Our target is a stretch of DNA polymerase IV from Methanosarcina: MKISGSLDILVESVHGSLLKHHFLFKTVTLIVRFEDFSTYTRSRTLPIWTSDLFVIKRTAIQLLSEFMGRRKFRFVGVGVTKFRERDERQTLITDFP

Our starting binder is a nanobody: QVQLVESGGGLAQAGGSLRLSCAASGRTDIIYMMAWFRQPPGKEREFVAAGDRSLGETYYADSVKGRFTISRDNAKNTVYLQMNSLKPEDTAVYYCAAVVRYALFFSFSLGYWGQGTQVTVSS

Here is the predicted structure of the unmutated complex.
Amino acid sequence: MKISGSLDILVESVHGSLLKHHFLFKTVTLIVRFEDFSTYTRSRTLPIWTSDLFVIKRTAIQLLSEFMGRRKFRFVGVGVTKFRERDERQTLITDFP
Amino acid sequence: QVQLVESGGGLAQAGGSLRLSCAASGRTDIIYMMAWFRQPPGKEREFVAAGDRSLGETYYADSVKGRFTISRDNAKNTVYLQMNSLKPEDTAVYYCAAVVRYALFFSFSLGYWGQGTQVTVSS
């Protein structure tokens, strides 16, 4: 199975859900399970809060890279954690001296 | 938790049409997106098409864009792949797959697959 098409669909799913709920995230998580049922989870916490699709994809690819080889995947999952609400618009008393 | 059953495969002539069906059962409430993949003879499985529950977001591989259309019947928990203008290179085993939520928000996995249905397109 070509993993790039599966990864793209997963990343799009994560990103679409983030935008719908107006969240930023800081940590990308990958889970893989091979045909022999061995299961691995990897995470990477970013230096910034973001909702950027490309950041999710690049980070997921980096996490997946240690598992690329001859073993075939039975299951691949992508997620994000460490959420923070996006403040799309904010007017505060502190905005005025 | 989710079972997927494909149907509708078979033999077609180049330029012809086929419609594939994928019925989902079990925990269908966790399905975020349904997808079609295919495995041509001697090649790795490749992405074909996908759509969310409302079909507000749909995705197509470049090789099928304009020829294949994903649709669904939510009352039957069934997704369809209408394949028009078939080419011999569309010959493959076609698989239905489900993108499901596997944790709280924003975590998705692709681990539920049907057994596949053979599509053969002769010249």

Residues are numbered sequentially along each chain, with no antibody numbering scheme. Nothing here has been measured; every structure and every outcome is a prediction.

The site lies where a target helix, running from about G5 to H21, meets a strand spanning R74 to V80. The binder's CDR3 lies along that strand, with F106, F108 and L110 making backbone hydrogen bonds to target V80, V78 and V76 while their side chains rest against the helix. Each design is compared with the parent sequence, meaning the best one so far.

We begin with Y59E in CDR2, where the tyrosine lies against target I9 and E12. If the binder is edited this way, it is predicted to bind much less strongly. No reliable bound arrangement emerges. Glutamate gives up a ring that covers I9 and brings a negative charge toward E12, and either could be costly. The parent sequence stays.

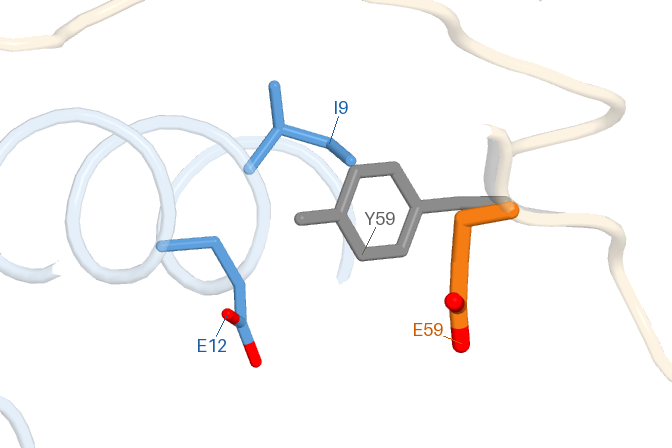
Y59E overlaid on the parent's pose near target I9 and E12, with the old side chain gray, the new one orange and target residues blue. Here and below, any dashes link polar atoms that lie close in one sampled model; only those that persist from model to model count as bonds in the text.

Next, Y59E comes with Y102G, F105Y and L110P in CDR3. Y102 contacts target I31 and G77, F105 grazes V80 and F83, and L110 sits on S6 and L10 while bonding to V76. Under this variant, the modelled interaction is strongly disfavoured, with no convincing pose. Proline has no amide hydrogen to offer a neighbouring strand, but Y59E does comparable damage alone, so we cannot judge the others.

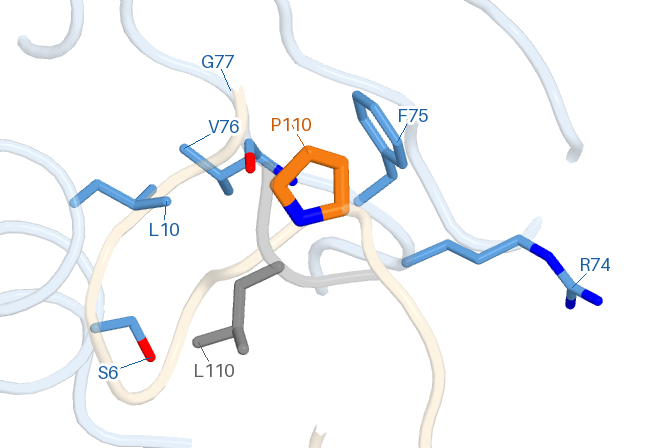
L110P overlaid on the parent's pose, with target S6, L10 and R74 to G77.

Now take F106Y and S107T. F106 nestles among target S17, L18, H21, F23, V80 and F83, while S107 only brushes V78 to V80. Bearing these substitutions, the binder is predicted to bind less strongly. Y106 keeps the same neighbours and T107 meets target G79, but binder Y102 loses target I31. A hydroxyl may be unwelcome in that largely hydrophobic pocket, although the mutations are not separated.

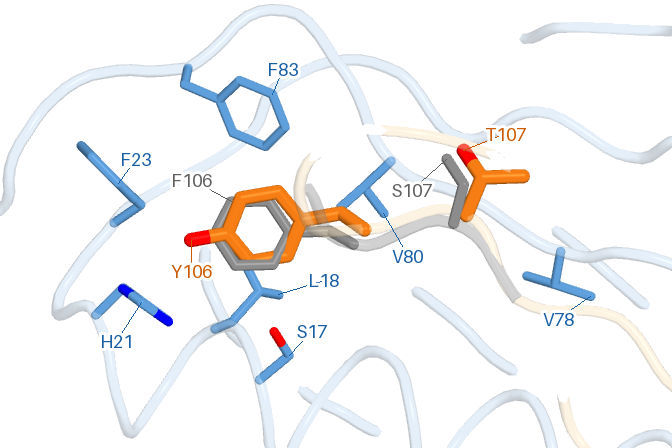
F106Y and S107T with target S17, L18, H21, F23, V78, V80 and F83.

Consider Y32M, Y102V, F108V and G111A. Y32, in CDR1, touches target S13, and Y102 covers I31 and G77. F108 rests on target S13, V14 and S17, and G111 skims R74 and F75. Note that this set is expected to weaken the complex greatly. The binder finds no dependable placement, plausibly because so much aromatic surface disappears at once.

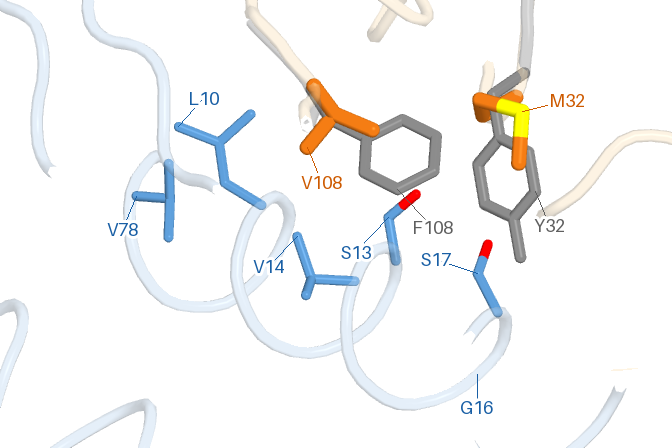
F108V and Y32M with target L10, S13, V14, G16, S17 and V78.

We turn to M33K in CDR1, where methionine lightly touches target I9 and S13. For this variant, the interface is predicted to bind better. Lysine keeps those light contacts and also approaches target E12. Binder V99 settles on target I9, while binder F47 leaves I9 and Y59 leaves E12. A positive charge near E12 may help, though no salt bridge appears. M33K joins the parent sequence.

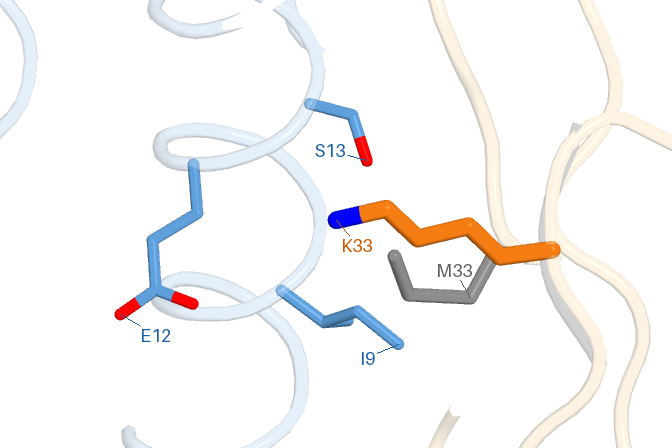
M33K with target I9, E12 and S13.

Next is S107F, replacing the serine that brushes target V78 to V80. If the binder is edited this way, it is expected to bind less strongly. The ring spreads over target I31 and G77 to G79, and binder R45 gains a backbone bond to target K2. But binder Y102 loses I31 and G77, so the two rings may be competing for one surface.

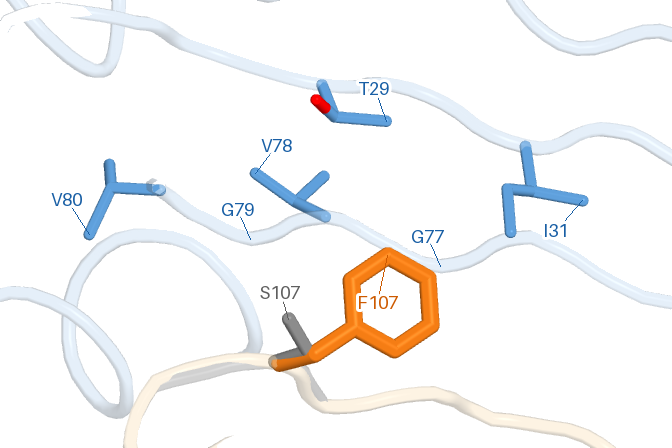
S107F with target T29, I31 and G77 to V80.

Now we combine K33M, S107T, F108P and L110A. K33 lies near target E12 and S107 beside the strand, while F108 and L110 each grip both helix and strand. Under this variant, the predicted interaction is heavily disfavoured, and no credible pose remains. Proline probably disrupts the pairing with target V78, and alanine shortens the reach toward L10, but neither is tested alone.

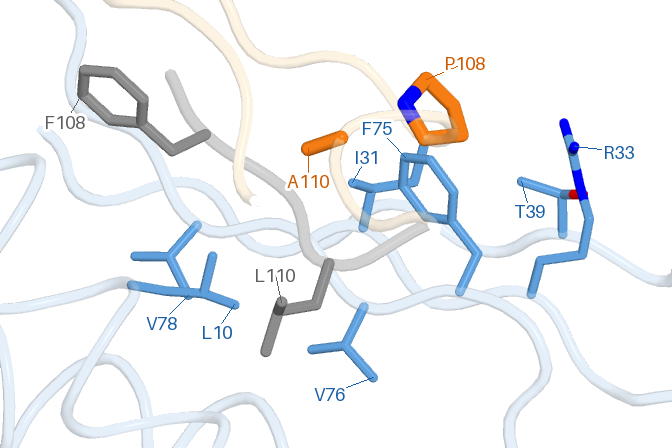
F108P and L110A overlaid on the parent's pose, with target L10, I31, F75, V76 and V78.

Take Y102E with S109T. The tyrosine lies over target I31 and G77, and the serine against F75. Bearing this pair, the binder is computed to bind less strongly. T109 extends to target G77, while E102 makes no lasting contact. A carboxylate is presumably a poor match for that nonpolar patch.

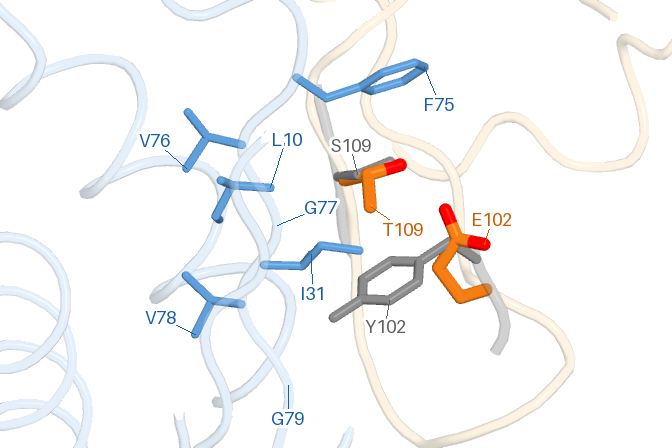
S109T and Y102E with target L10, I31 and F75 to G79.

What about S109T alone, at the position facing target F75? Note that it is expected to weaken the complex. Threonine again reaches target G77, and binder Y102 loses that contact. The added methyl may crowd the tyrosine in this parent sequence, and the previous loss cannot simply be assigned to Y102E.

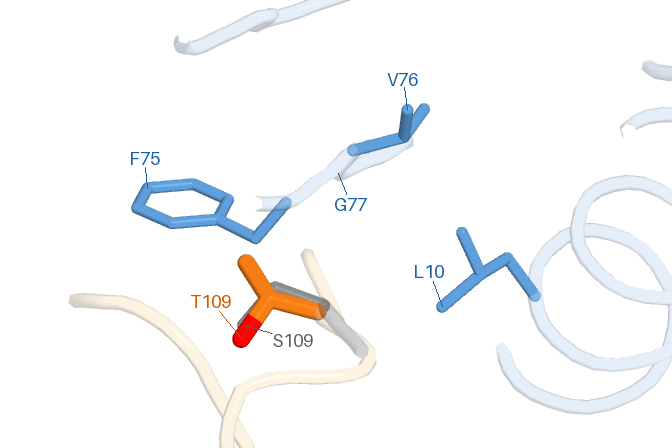
S109T with target L10, F75, V76 and G77.

Here are A50D, F108S, S109K and G111S. A50, in CDR2, grazes target I9, F108 lies on the helix around V14, and S109 and G111 border F75. For this variant, the interface is predicted to bind far worse, with no trustworthy pose. Losing a ring and placing charges beside hydrophobic residues could both contribute.

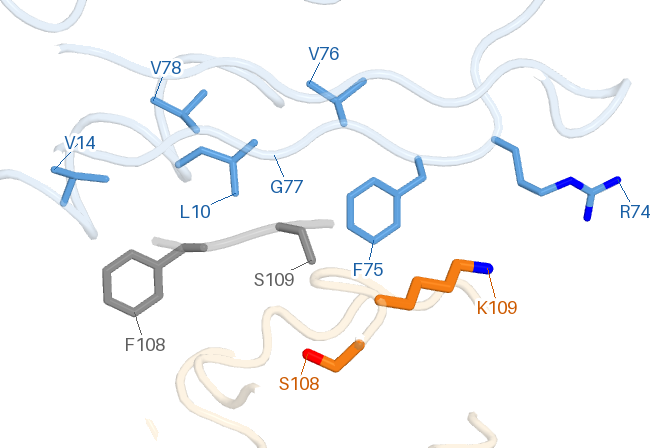
F108S and S109K overlaid on the parent's pose, with target L10, V14 and R74 to V78.

We return to the serine alongside target V78 to V80 with S107P. If the binder is edited this way, it is predicted to bind much less strongly. No well-defined complex forms. Since the serine makes so little contact, the likely problem is the backbone: proline may distort the stretch between F106 and F108 that pairs with the target strand.

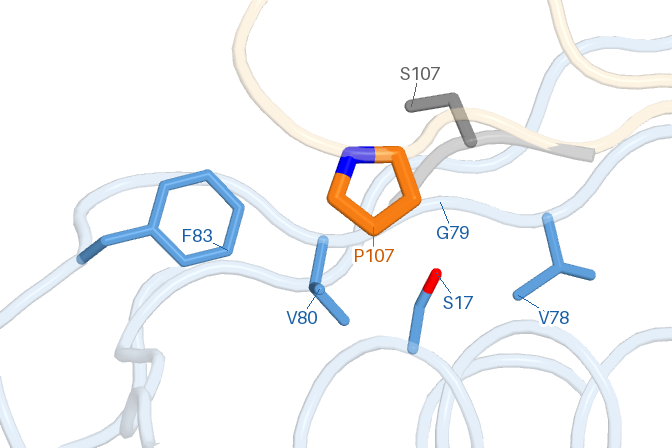
S107P with target S17, V78, G79, V80 and F83.

Y102F removes just the hydroxyl from the ring over target I31 and G77. Under this variant, the modelled interaction is disfavoured. Phenylalanine keeps I31 but loses G77. The hydroxyl may help seat the ring here, although no hydrogen bond to the target explains it.

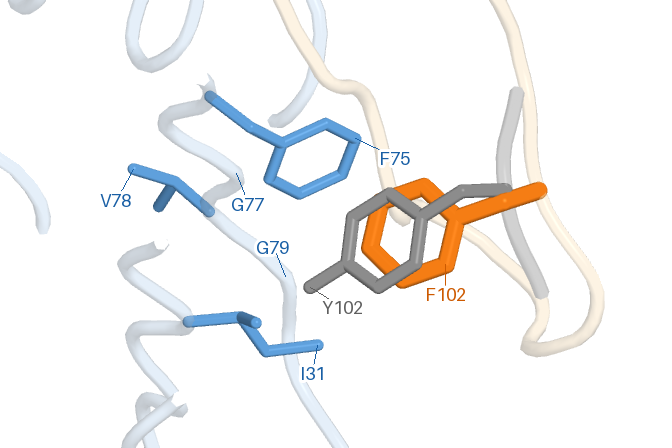
Y102F with target I31, F75 and G77 to G79.

Now L55R accompanies S107F. L55, in CDR2, has no steady contact, and S107 skirts the target strand. Bearing both, the binder is expected to bind less strongly. R55 only grazes target G16. F107 again covers target I31 and G77 at the expense of binder Y102, and the arginine apparently does not compensate.

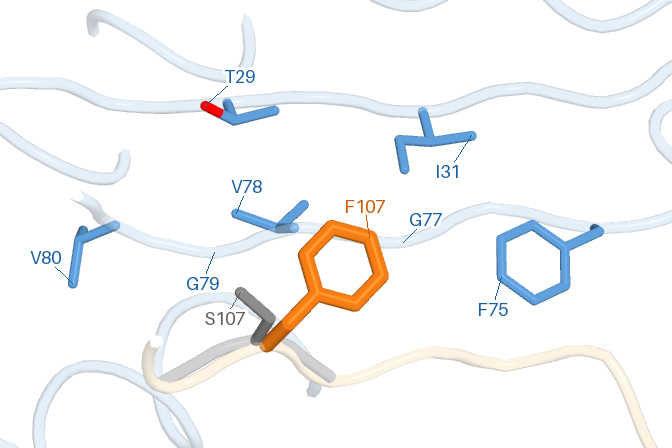
S107F with target T29, I31, F75 and G77 to V80.

Consider A50L, Y102L, F106M and F108W. A50 is near target I9, Y102 on I31 and G77, F106 in the pocket by F23, and F108 against V14. Note that these mutations are expected to weaken the complex severely. Yet M106 and W108 keep their neighbours and backbone bonds, and L50 contacts target I3 and I9. L102 barely reaches target I31, and binder V99 loses target I9. These contacts do not explain so large a drop.

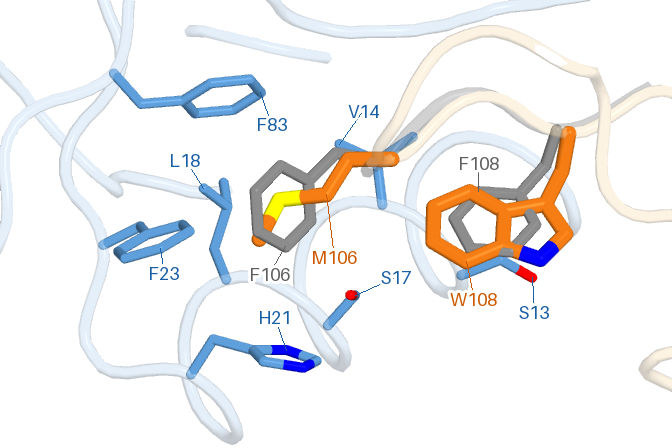
F106M and F108W with target S13, V14, S17, L18, H21, F23 and F83.

Next we pair L104S with S109T. L104 has no persistent target contact, and S109 touches target F75. For this variant, the interface is predicted to bind better. S104 brushes target V80, and binder F105 shifts from target F83 to H21. T109 hydrogen-bonds to the backbone of target V76, while binder L110 loses its bond there and Y102 loses target G77. Because S109T alone is unfavourable, L104S makes the difference in this pairing, perhaps by letting the loop settle differently. Both enter the parent sequence.

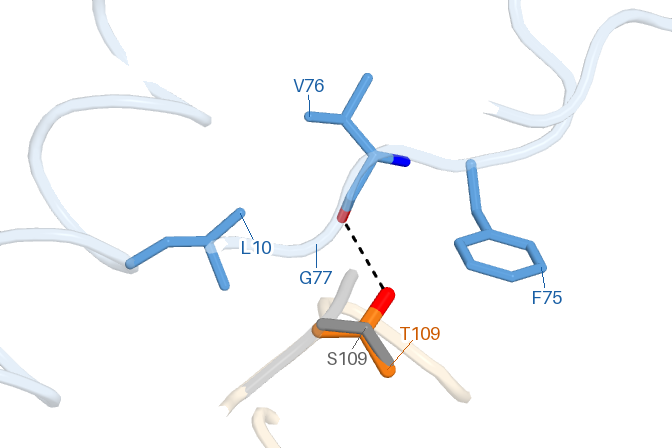
S109T with target L10, F75, V76 and G77.

Now come Y32D, E57T, F105P and S107F. Y32 rests on target S13, E57 in CDR2 has no steady partner, F105 lies against target H21, and S107 brushes the strand. If the binder is edited this way, it is predicted to bind more strongly. D32 and binder K33 both hydrogen-bond to target S13, and the P105 backbone bonds to S17. F107 covers target T29, I31 and G77 to G79, while T57 stays out of contact. Binder R45 pairs with target K2, and T109 gives up its bond to target V76.

Why is F107 acceptable now? Y102 has already left target G77, and proline may reshape the loop, but no single mutation can take the credit. All four pass into the parent sequence.

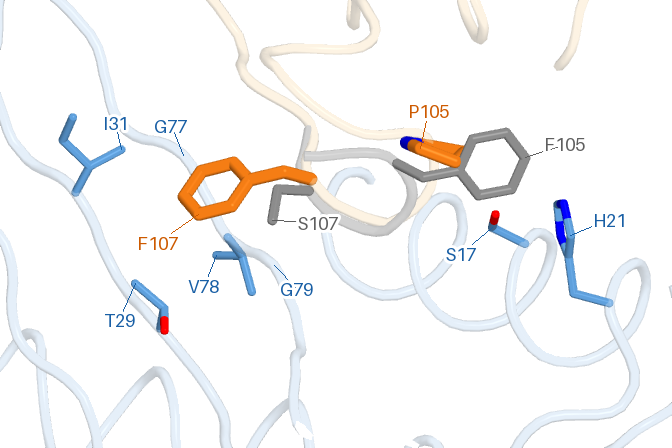
S107F and F105P with target S17, H21, T29, I31 and G77 to G79.

Take V99S, F107Y, F108L and T109A. V99 sits on target I9 and L10, F107 across I31 and the strand, F108 on S13, V14 and S17, and T109 on F75 and G77. Under this variant, the computed interaction is disfavoured. Y107 keeps its contacts, but S99 barely reaches target L10, L108 loses S17 and A109 loses G77. The smaller side chains probably fill the interface less well, and the parent sequence stands.

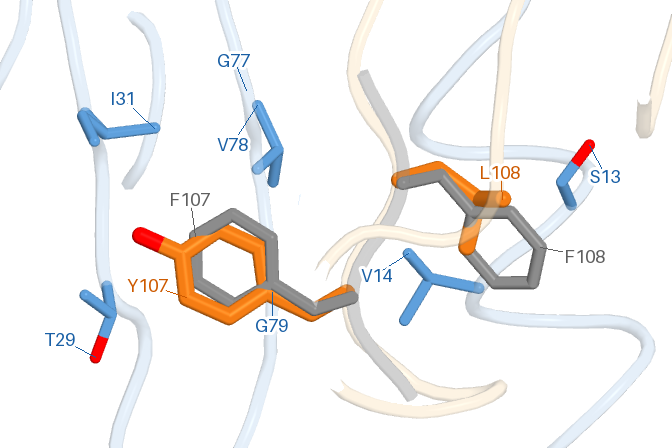
F107Y and F108L with target S13, V14, T29, I31 and G77 to G79.

The best design overall therefore carries Y32D, M33K, E57T, L104S, F105P, S107F and S109T. It is predicted to bind far better than the starting nanobody, with a confidently modelled interface: QVQLVESGGGLAQAGGSLRLSCAASGRTDIIDKMAWFRQPPGKEREFVAAGDRSLGTTYYADSVKGRFTISRDNAKNTVYLQMNSLKPEDTAVYYCAAVVRYASPFFFTLGYWGQGTQVTVSS

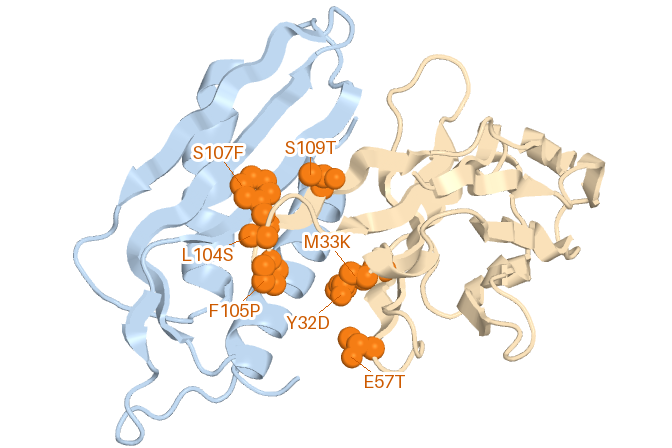
The final complex, with the target pale blue, the binder pale orange and side chains that differ from the start as orange spheres.

So what does this target want? The predictions favour a CDR3 that pairs with its strand, with binder F106, F108 and L110 bonding to target V80, V78 and V76. They favour keeping phenylalanine at 106 and 108 and leucine at 110 against the helix, although these positions change only alongside others. Binder V99 adds hydrophobic cover for target I9 and L10. Target I31 and G77 suit an aromatic ring, from binder Y102 at first or from F107 in the altered loop with S104, P105 and T109.

Around the edge, the predictions favour polar partners for target S13, here binder D32 and K33, with Y59 kept beside target E12. Framework residues E44 to E46 meet target M1 and K2, including a salt bridge from E46 to K2. Avoid glutamate at binder position 59, proline within the paired stretch from 106 to 110, and shrinking several hydrophobic side chains together. And judge S107F and S109T in context, since each is predicted to hurt alone yet belongs to the best design.